# Fitting a nanobody to a C2H2-type domain-containing protein

The surface that this nanobody came to cover was a mix of short helices, loops and a strand near the end of the target's chain. Aromatic rings and methionines lay among glycines and polar side chains, so the chemistry changed from one small patch to the next. The target was a C2H2-type domain-containing protein, and the sequence used may represent just one domain of it.

Target sequence: MEGMTHKLRAEYGPQGPAGGVRSWHVVRDEDPATALCGRTMPDDAETRPEQEWGTGLRCCQQCGSLYMHETPHMQGSHPYS

Starting nanobody: QVQLQESGGGLVQAGDSLRLSCAASGRTSSIHVMGWFRQAPGKEREFVAGIFWGDGSAHYADFVKGRFTISRDNVKNTVYLQMNSLKPEDTAVYYCAALLLYDDGDLYRREKYWGQGTQVTVSS

In silico complex, binder last:
């Protein structure tokens, strides 16, 4: 299967990575520097696969909404694209 | 591989509530997220609400503003959309969608399925 794919990237608090991930954001594979919500992600932000979303990670609400909005345009059995 | 069956649409008055259901059948073990989209005549289809299957976390379009609530029943593989305080602007065909992720060790696949839609009409 082909189509636009996504990853999760970490937002850290003021203590950096040592303080843990404040929130996870969604990026597109082809543009990993910019979250769907518009946040610029540092080059060294931790990255996780989209399958880990929905397993308890704290994720940005705006990214989640935008991710769900744009997934109808991916390849597959959708009759309206 | 997956079939989605919506129900619960109808004609109601402004201010009323409706509850939409979408039951998934077939190879449902790979469902990652299910959600609802809508399309009014002459407009593009737009996201309404979605729910991740693993942890049940929900996401909503801004226009929902707390009026709609998405939920799920893992045993029945069913997602629900509770729509309260309906407005004429909510008139649309509502579509259920499911995103499936398959990872069999050698091949990662993403598949999206749509229901046939259910009409919601809100008269003033």
């Amino acid at each position: 299967m082909e189509g636009m794919t996504h990853k999760l990237r970490a937002e850290y608090g003021p203590q950096g990575p040592a303080g843990g991930v404040r929130s996870w954001h969604v990026v597109r594979d082809e543009d990993p520097a910019t979250a769907l919500c518009g946040r610029t992600m540092p080059d060294d932000a931790e990255t996780r696969p989209e399958q880990e979303w929905g397993t308890g990670l704290r994720c940005c609400q705006q990214c989640g909404s935008l991710y769900m909005h744009e997934t109808p345009h991916m390849q597959g059995s959708h009759p309206y694209s | 591989q997956v079939q989605l069956q919506e129900s619960g649409g109808g004609l109601v008055q402004a201010g009323d509530s409706l509850r939409l259901s979408c039951a998934a059948s077939g190879r449902t073990s790979s469902i990652h997220v299910m959600g609802w989209f809508r399309q009014a005549p002459g407009k593009e289809r737009e996201f309404v609400a979605g729910i991740f299957w693993g942890d049940g976390s929900a996401h909503y379009a801004d226009f929902v503003k707390g009026r709609f609530t998405i939920s799920r029943d893992n045993v029945k593989n069913t997602v629900y959309l509770q729509m309260n305080s309906l407005k004429p602007e909510d008139t649309a065909v509502y579509y259920c969608a499911a995103l499936l992720l398959y990872d069999d060790g050698d091949l990662y696949r993403r598949e999206k399925y749509w229901g046939q839609g259910t009409q919601v009409t809100v008269s003033s």

All structures and binding outcomes here were computed, not measured. In each round, a script made one or two swaps in the best design so far, called the reference. Swaps always refer to the nanobody, whose binding loops are CDR1, CDR2 and CDR3. Residues are numbered sequentially along each chain, not by an antibody scheme.

## The CDR2 and CDR3 loops

Round 1 tried G50R+R110K, putting a long, charged side chain on a CDR2 glycine and exchanging one positive residue for another in CDR3. The starting nanobody could not be placed reliably on the target, so neither old residue had known partners. Predicted binding was weaker. The variant's placement was also uncertain, leaving no contacts to explain the drop.

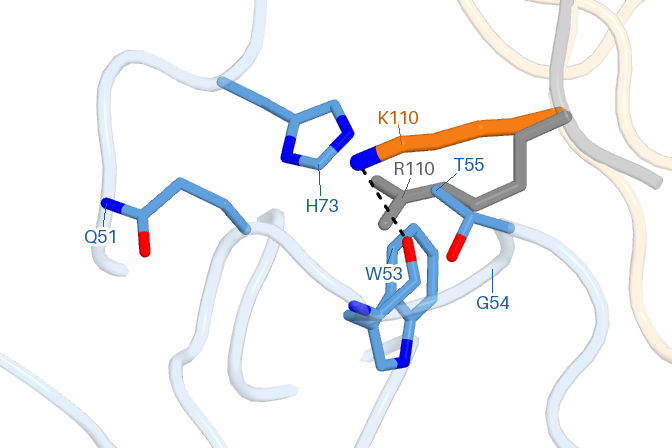
R110K near target Q51, W53, G54, T55 and H73, with the old binder laid onto the new pose, the old side chain in gray, the new one in orange and target residues in blue. Here and below, any dashes link polar atoms that lie close in one sampled model; some don't hold up in repeat predictions, and the text doesn't count them.

Round 2 went back to the start with D55I+R110S, removing a negative charge from CDR2 and a positive one from CDR3. The pair was predicted to destabilize the complex. No dependable pose emerged, and the effects of the two swaps could not be separated.

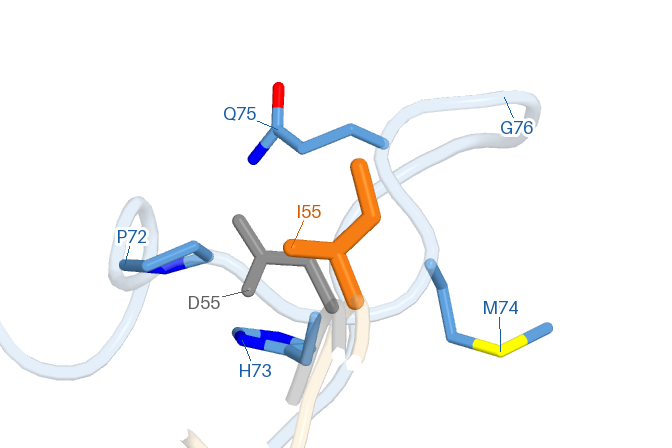
D55I beside target P72 through G76, with the old binder laid onto the new pose.

Round 3 tested G50R alone. Predicted affinity was lower, again without a settled pose. Arginine at position 50 was therefore unfavorable by itself, perhaps because of its bulk, and round 1 could not be taken as evidence against lysine at 110.

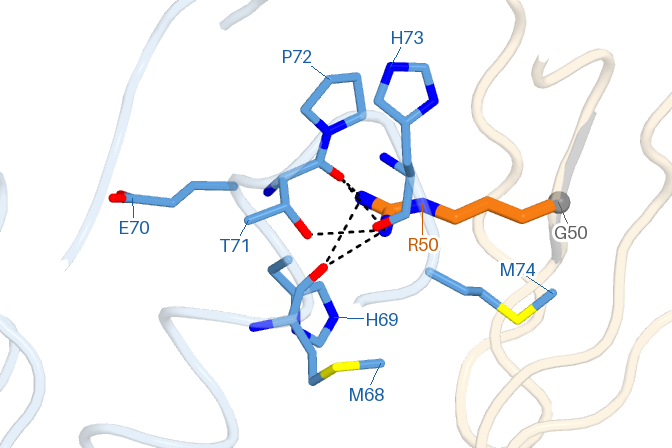
G50R and target M68 through M74, with the old binder overlaid on the new pose.

In round 4, F52V+G54I replaced an aromatic ring and a flexible glycine in CDR2 with branched hydrophobic residues. This variant was predicted to bind more weakly. Its position on the target remained unresolved, as did the cause, and the starting design stayed the reference.

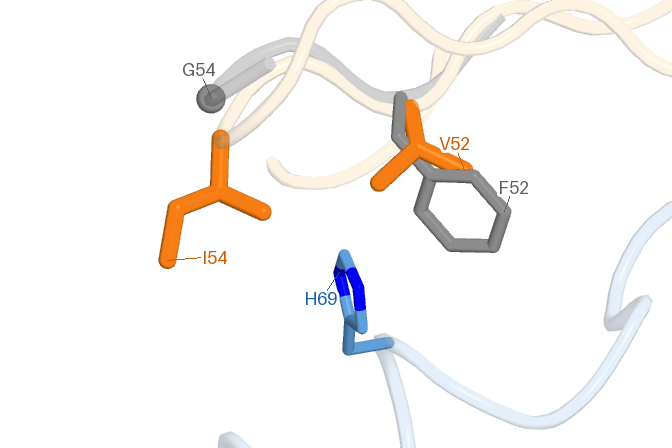
F52V+G54I near target H69, with the old binder overlaid on the new pose.

Round 5 made D103Y+Y108Q in CDR3, turning an acid into a tyrosine and a tyrosine into a smaller amide. Predicted binding was improved, and the variant became the reference. There was now a credible pose, in which Y103 rested against the target's P49 and Q108 grazed target P49, E50 and Q51. Removing a negative charge near the target's E50 may have helped, as may the new ring, but neither swap was tested alone.

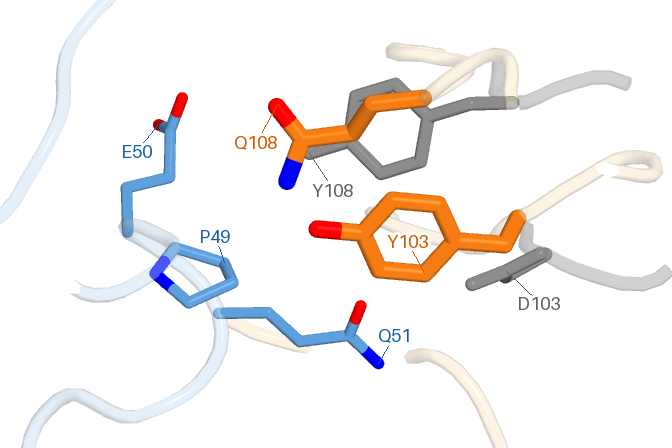
D103Y+Y108Q with target P49, E50 and Q51.

## Around the target's W53, M68 and P72

Round 6 combined V33F+F52M. In CDR1, V33 had touched the target's M68, while F52 in CDR2 had lain against target W53, G64, Y67 and M68. The new design was predicted to bind more tightly, and both swaps were carried forward.

The pose shifted. F33 reached target Y67, M68 and P72, and M52 settled against target W53, G54 and M68. Elsewhere, the nanobody's H32, F37 and F47 gained contacts with the target's W53, H69 and S65, respectively. A larger ring in one loop and a more flexible chain in the other plausibly let the nanobody cover this hydrophobic patch more fully.

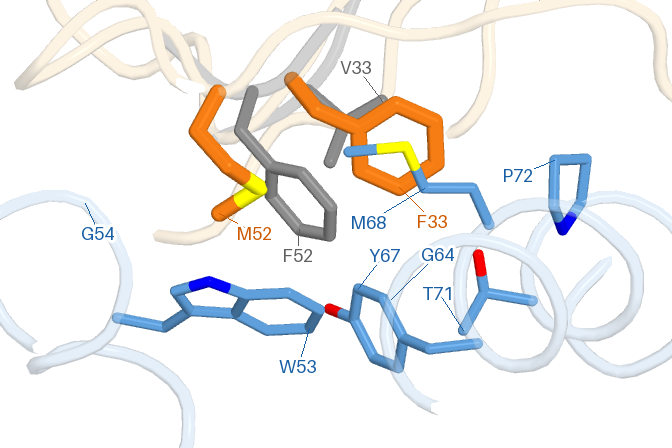
V33F+F52M among target W53, G54, G64, Y67, M68, T71 and P72.

Round 7 introduced G50L at a CDR2 glycine that had only brushed the target's M68. Predicted binding was far weaker, and the nanobody could no longer be placed with confidence. Since both leucine and arginine fared poorly here, the likely problem was size: a large side chain may have kept the surfaces from closing.

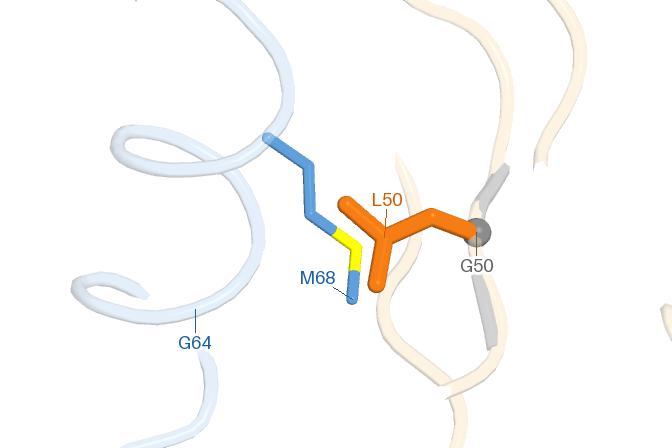
G50L near target G64 and M68, with the variant laid onto the earlier design's pose.

Round 8 made K112V in CDR3. The lysine had leaned on the target's P72 and hydrogen-bonded to the backbone of target T71 and P72. The swap was predicted to stabilize the complex and joined the reference.

Valine kept the proline contact but gave up those hydrogen bonds, and the nanobody's H32 lost its bond to the backbone of target E50. These losses did not explain the gain. One possibility is that a compact nonpolar group suited the proline better than lysine, whose charge is costly to pull out of water.

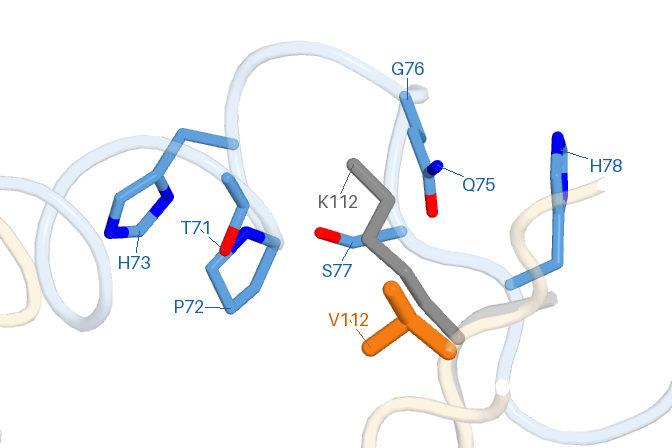
K112V with target T71, P72, H73 and Q75 through H78.

## Along the target's E50 to Q61 stretch

Round 9 paired D55T+L99G. In CDR2, D55 had sat against the target's G54, bonding with it backbone to backbone, and had also hydrogen-bonded to the backbone of target G56. In CDR3, L99 had touched target T71. Predicted affinity was much lower, and no reliable pose remained. Threonine may have disturbed the backbone pairing, or glycine may have left a gap and loosened CDR3.

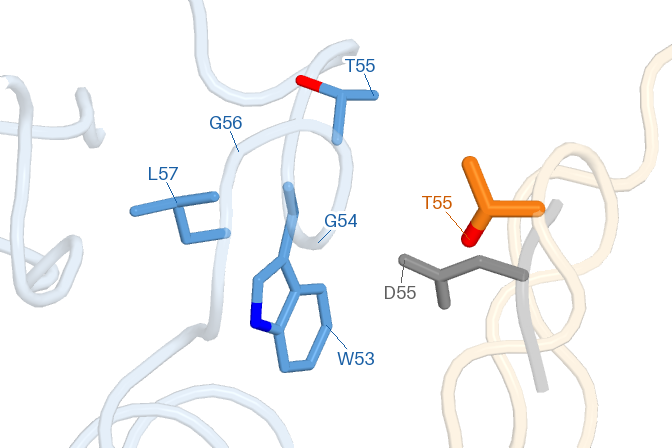
D55T beside target W53 through L57.

Round 10 tried L101Y, at a CDR3 leucine lying across the target's E50 and Q51. Predicted binding was essentially unchanged, so leucine stayed. Tyrosine kept the same neighbors and added a hydrogen bond to target Q51. That bond may simply have replaced one to water, for little net benefit.

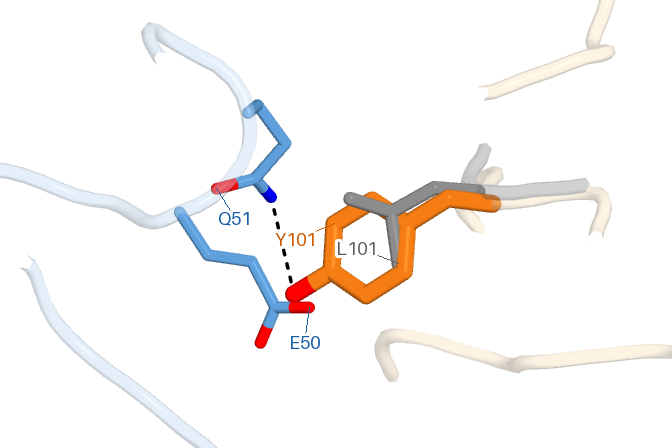
L101Y with target E50 and Q51.

Round 11 brought M52V+D55H to CDR2. M52 had spanned the target's W53, G54 and M68, while D55 had held the backbone of target G54 and G56. Predicted binding was greatly reduced.

V52 no longer reached target M68, and H55 lay against target T55 without the aspartate's hydrogen bonds. The nanobody's H59 gained a hydrogen bond to target W53, but its A58 lost a backbone bond to target Q61. Valine at 52 had now appeared in two unfavorable pairs, suggesting it was too short, though its partners could also have been responsible.

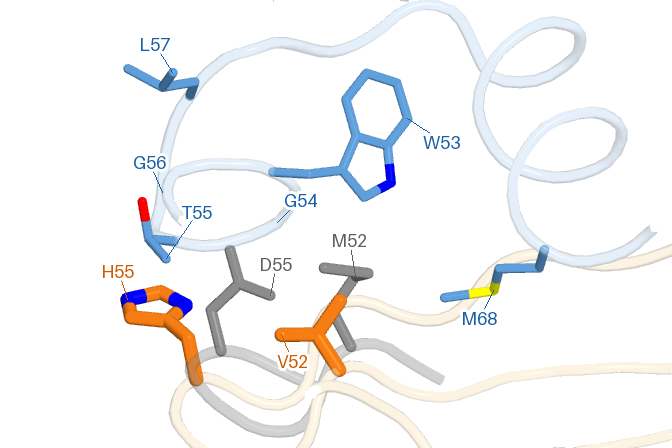
M52V+D55H with target W53 through L57 and M68.

Round 12 made H59T. This CDR2 histidine had nestled among the target's W53, C59, Q61, G64 and M68. The variant was predicted to bind far more weakly, and its pose became uncertain. A small, branched threonine probably could not fill the space that the flat ring had occupied.

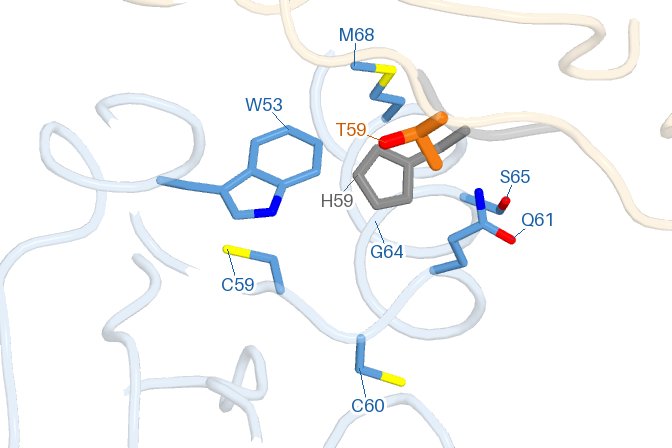
H59T among target W53, C59, Q61, G64 and M68.

## CDR1 and the length of CDR3

Round 13 tested F33L+Y103L, exchanging two rings for leucines. F33 had contacted the target's Y67, M68 and P72, whereas Y103 by then only skimmed target Q51. Predicted binding was weaker. L33 kept target Y67 and M68 but missed P72, L103 found no lasting partner, and the nanobody's H32 lost contact with target Y67. Shorter reach was a plausible cause, although the cost could not be assigned to either position.

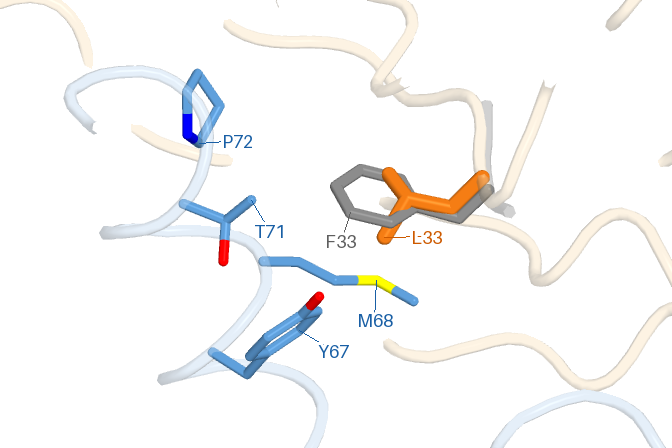
F33L with target Y67, M68, T71 and P72.

Round 14 made R110V in CDR3. The arginine had formed a salt bridge with the target's E50 and a hydrogen bond to target H6. The swap was predicted to destabilize the complex severely. Valine made neither interaction and touched target Q75 instead. The site appeared to call for a long, positively charged hydrogen-bond donor, which a short hydrocarbon could not imitate.

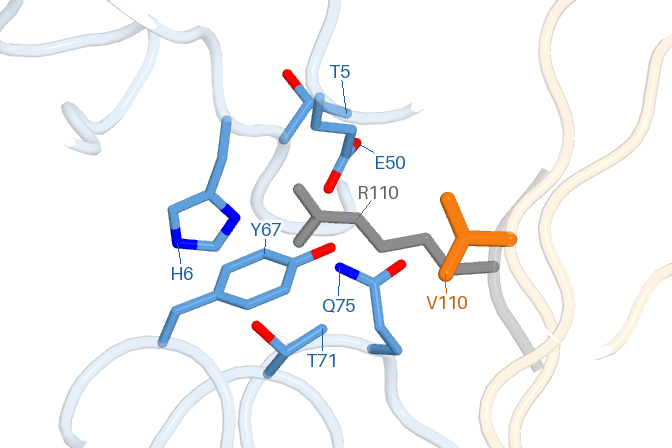
R110V with target T5, H6, E50, Y67, T71 and Q75.

Round 15 tried Y113L, at a CDR3 tyrosine with no persistent contact to the target. Predicted affinity was lower. Leucine likewise had no steady partner, but the nanobody's L99 lost its contact with target T71, while its H32 regained the bond to the backbone of target E50. The effect seemed indirect, with the tyrosine perhaps supporting the shape of CDR3.

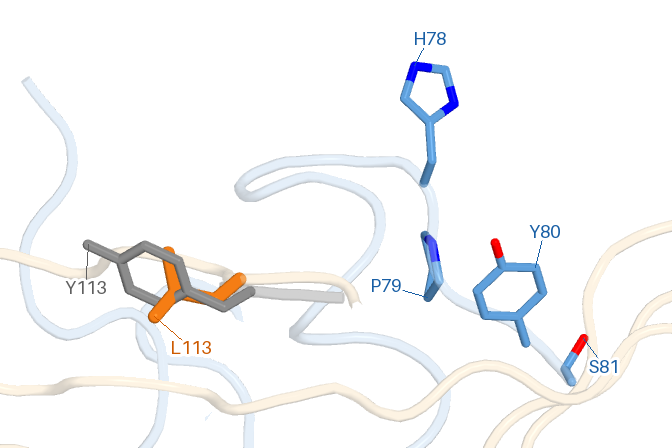
Y113L with target H78, P79, Y80 and S81.

## CDR2 and the target's W53 loop

Round 16 made H59Y, at the histidine surrounded by the target's W53, C59, Q61, G64 and M68. Predicted binding was stronger, and this design became the reference.

Tyrosine retained all those neighbors and hydrogen-bonded to target W53. The backbone of the nanobody's Y60 also gained a bond to target Q61. Farther away, its Y103 met the target's Y80, and its D106 paired backbones with that same residue. Together with the threonine result, this suggested a site suited to a flat ring, with room for a larger one bearing a polar tip.

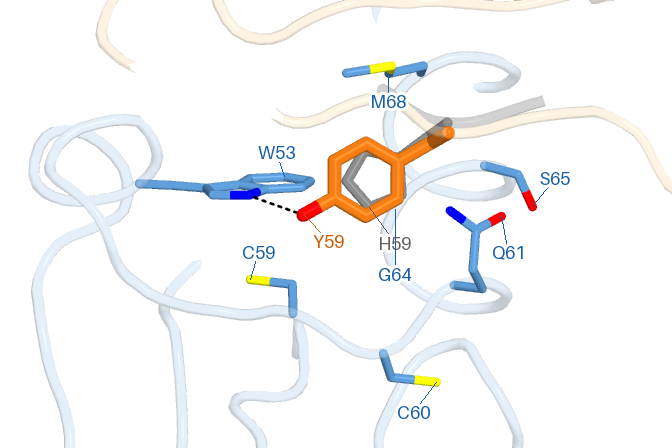
H59Y among target W53, C59, Q61, G64 and M68.

Round 17 tested D55Q. The aspartate had lain against the target's G54 and G56 and hydrogen-bonded to their backbones. Predicted affinity was about the same, and the reference kept aspartate.

Glutamine preserved the backbone pairing with target G54 and touched target G54, T55 and G56, but lacked the bond to G56. The nanobody's H32 and M52 also lost their respective contacts with target W53 and G54. A negative charge at 55 thus seemed dispensable. The earlier losses involving this position may have come from the accompanying swaps, or from the shapes of isoleucine, threonine and histidine.

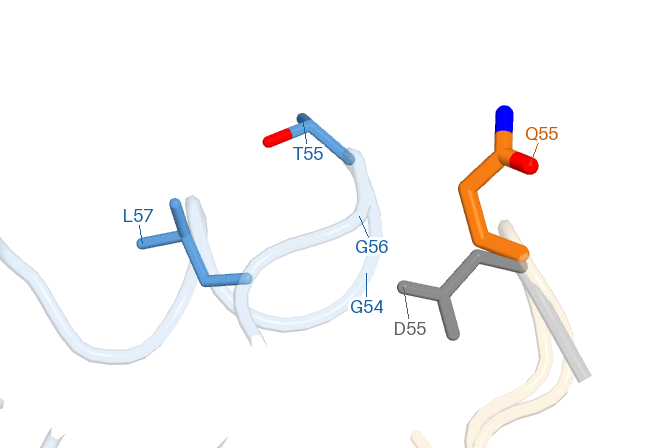
D55Q beside target G54, T55, G56 and L57.

## The whole interface

The best design was the reference from round 16, carrying V33F+F52M+H59Y+D103Y+Y108Q+K112V. Its predicted binding was far stronger than that of the starting nanobody, and its interface was modelled with confidence.

Final nanobody: QVQLQESGGGLVQAGDSLRLSCAASGRTSSIHFMGWFRQAPGKEREFVAGIMWGDGSAYYADFVKGRFTISRDNVKNTVYLQMNSLKPEDTAVYYCAALLLYYDGDLQRREVYWGQGTQVTVSS

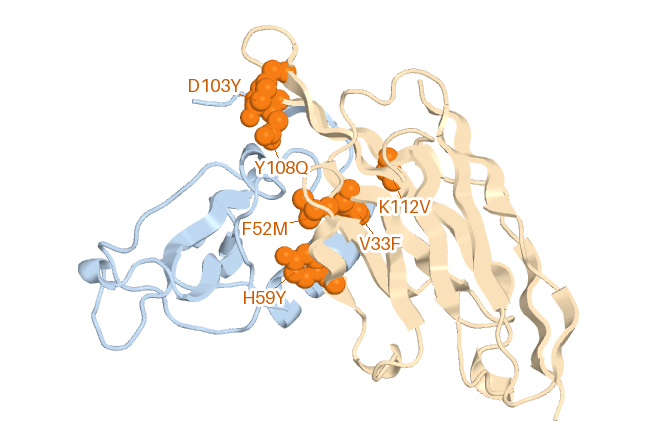
The final complex, with the target in pale blue, the nanobody in pale orange and the side chains that differ from the start as orange spheres.

The predictions favored an aromatic and hydrophobic cover over the target's W53, Y67, M68 and P72. On the nanobody, single swaps supported a ring at 59, with tyrosine the best tried, and valine over lysine at 112. Phenylalanine at 33 and methionine at 52 were favored as a pair. Framework residues F37, F47 and W114 extended this cover in the model, though they were never varied.

On the polar side, the predictions favored keeping arginine at 110 to reach the target's E50 and H6. The nanobody's Y103 and Q108 were also favored together, in a CDR3 whose D106, Q108 and R110 ended up pairing backbones with the target's Y80, H78 and G76. There was some latitude at nanobody positions 101 and 55, which accepted tyrosine and glutamine, respectively.

The predictions argued against adding bulk at the nanobody's G50, putting small branched residues at 59 or 110, and trading Y113 for leucine. Less directly, they discouraged shrinking the side chains at 33, 52, 99 and 103, each tested only in pairs. Overall, they favored a close fit around the target's hydrophobic patch and an intact salt bridge more consistently than they favored extra hydrogen bonds.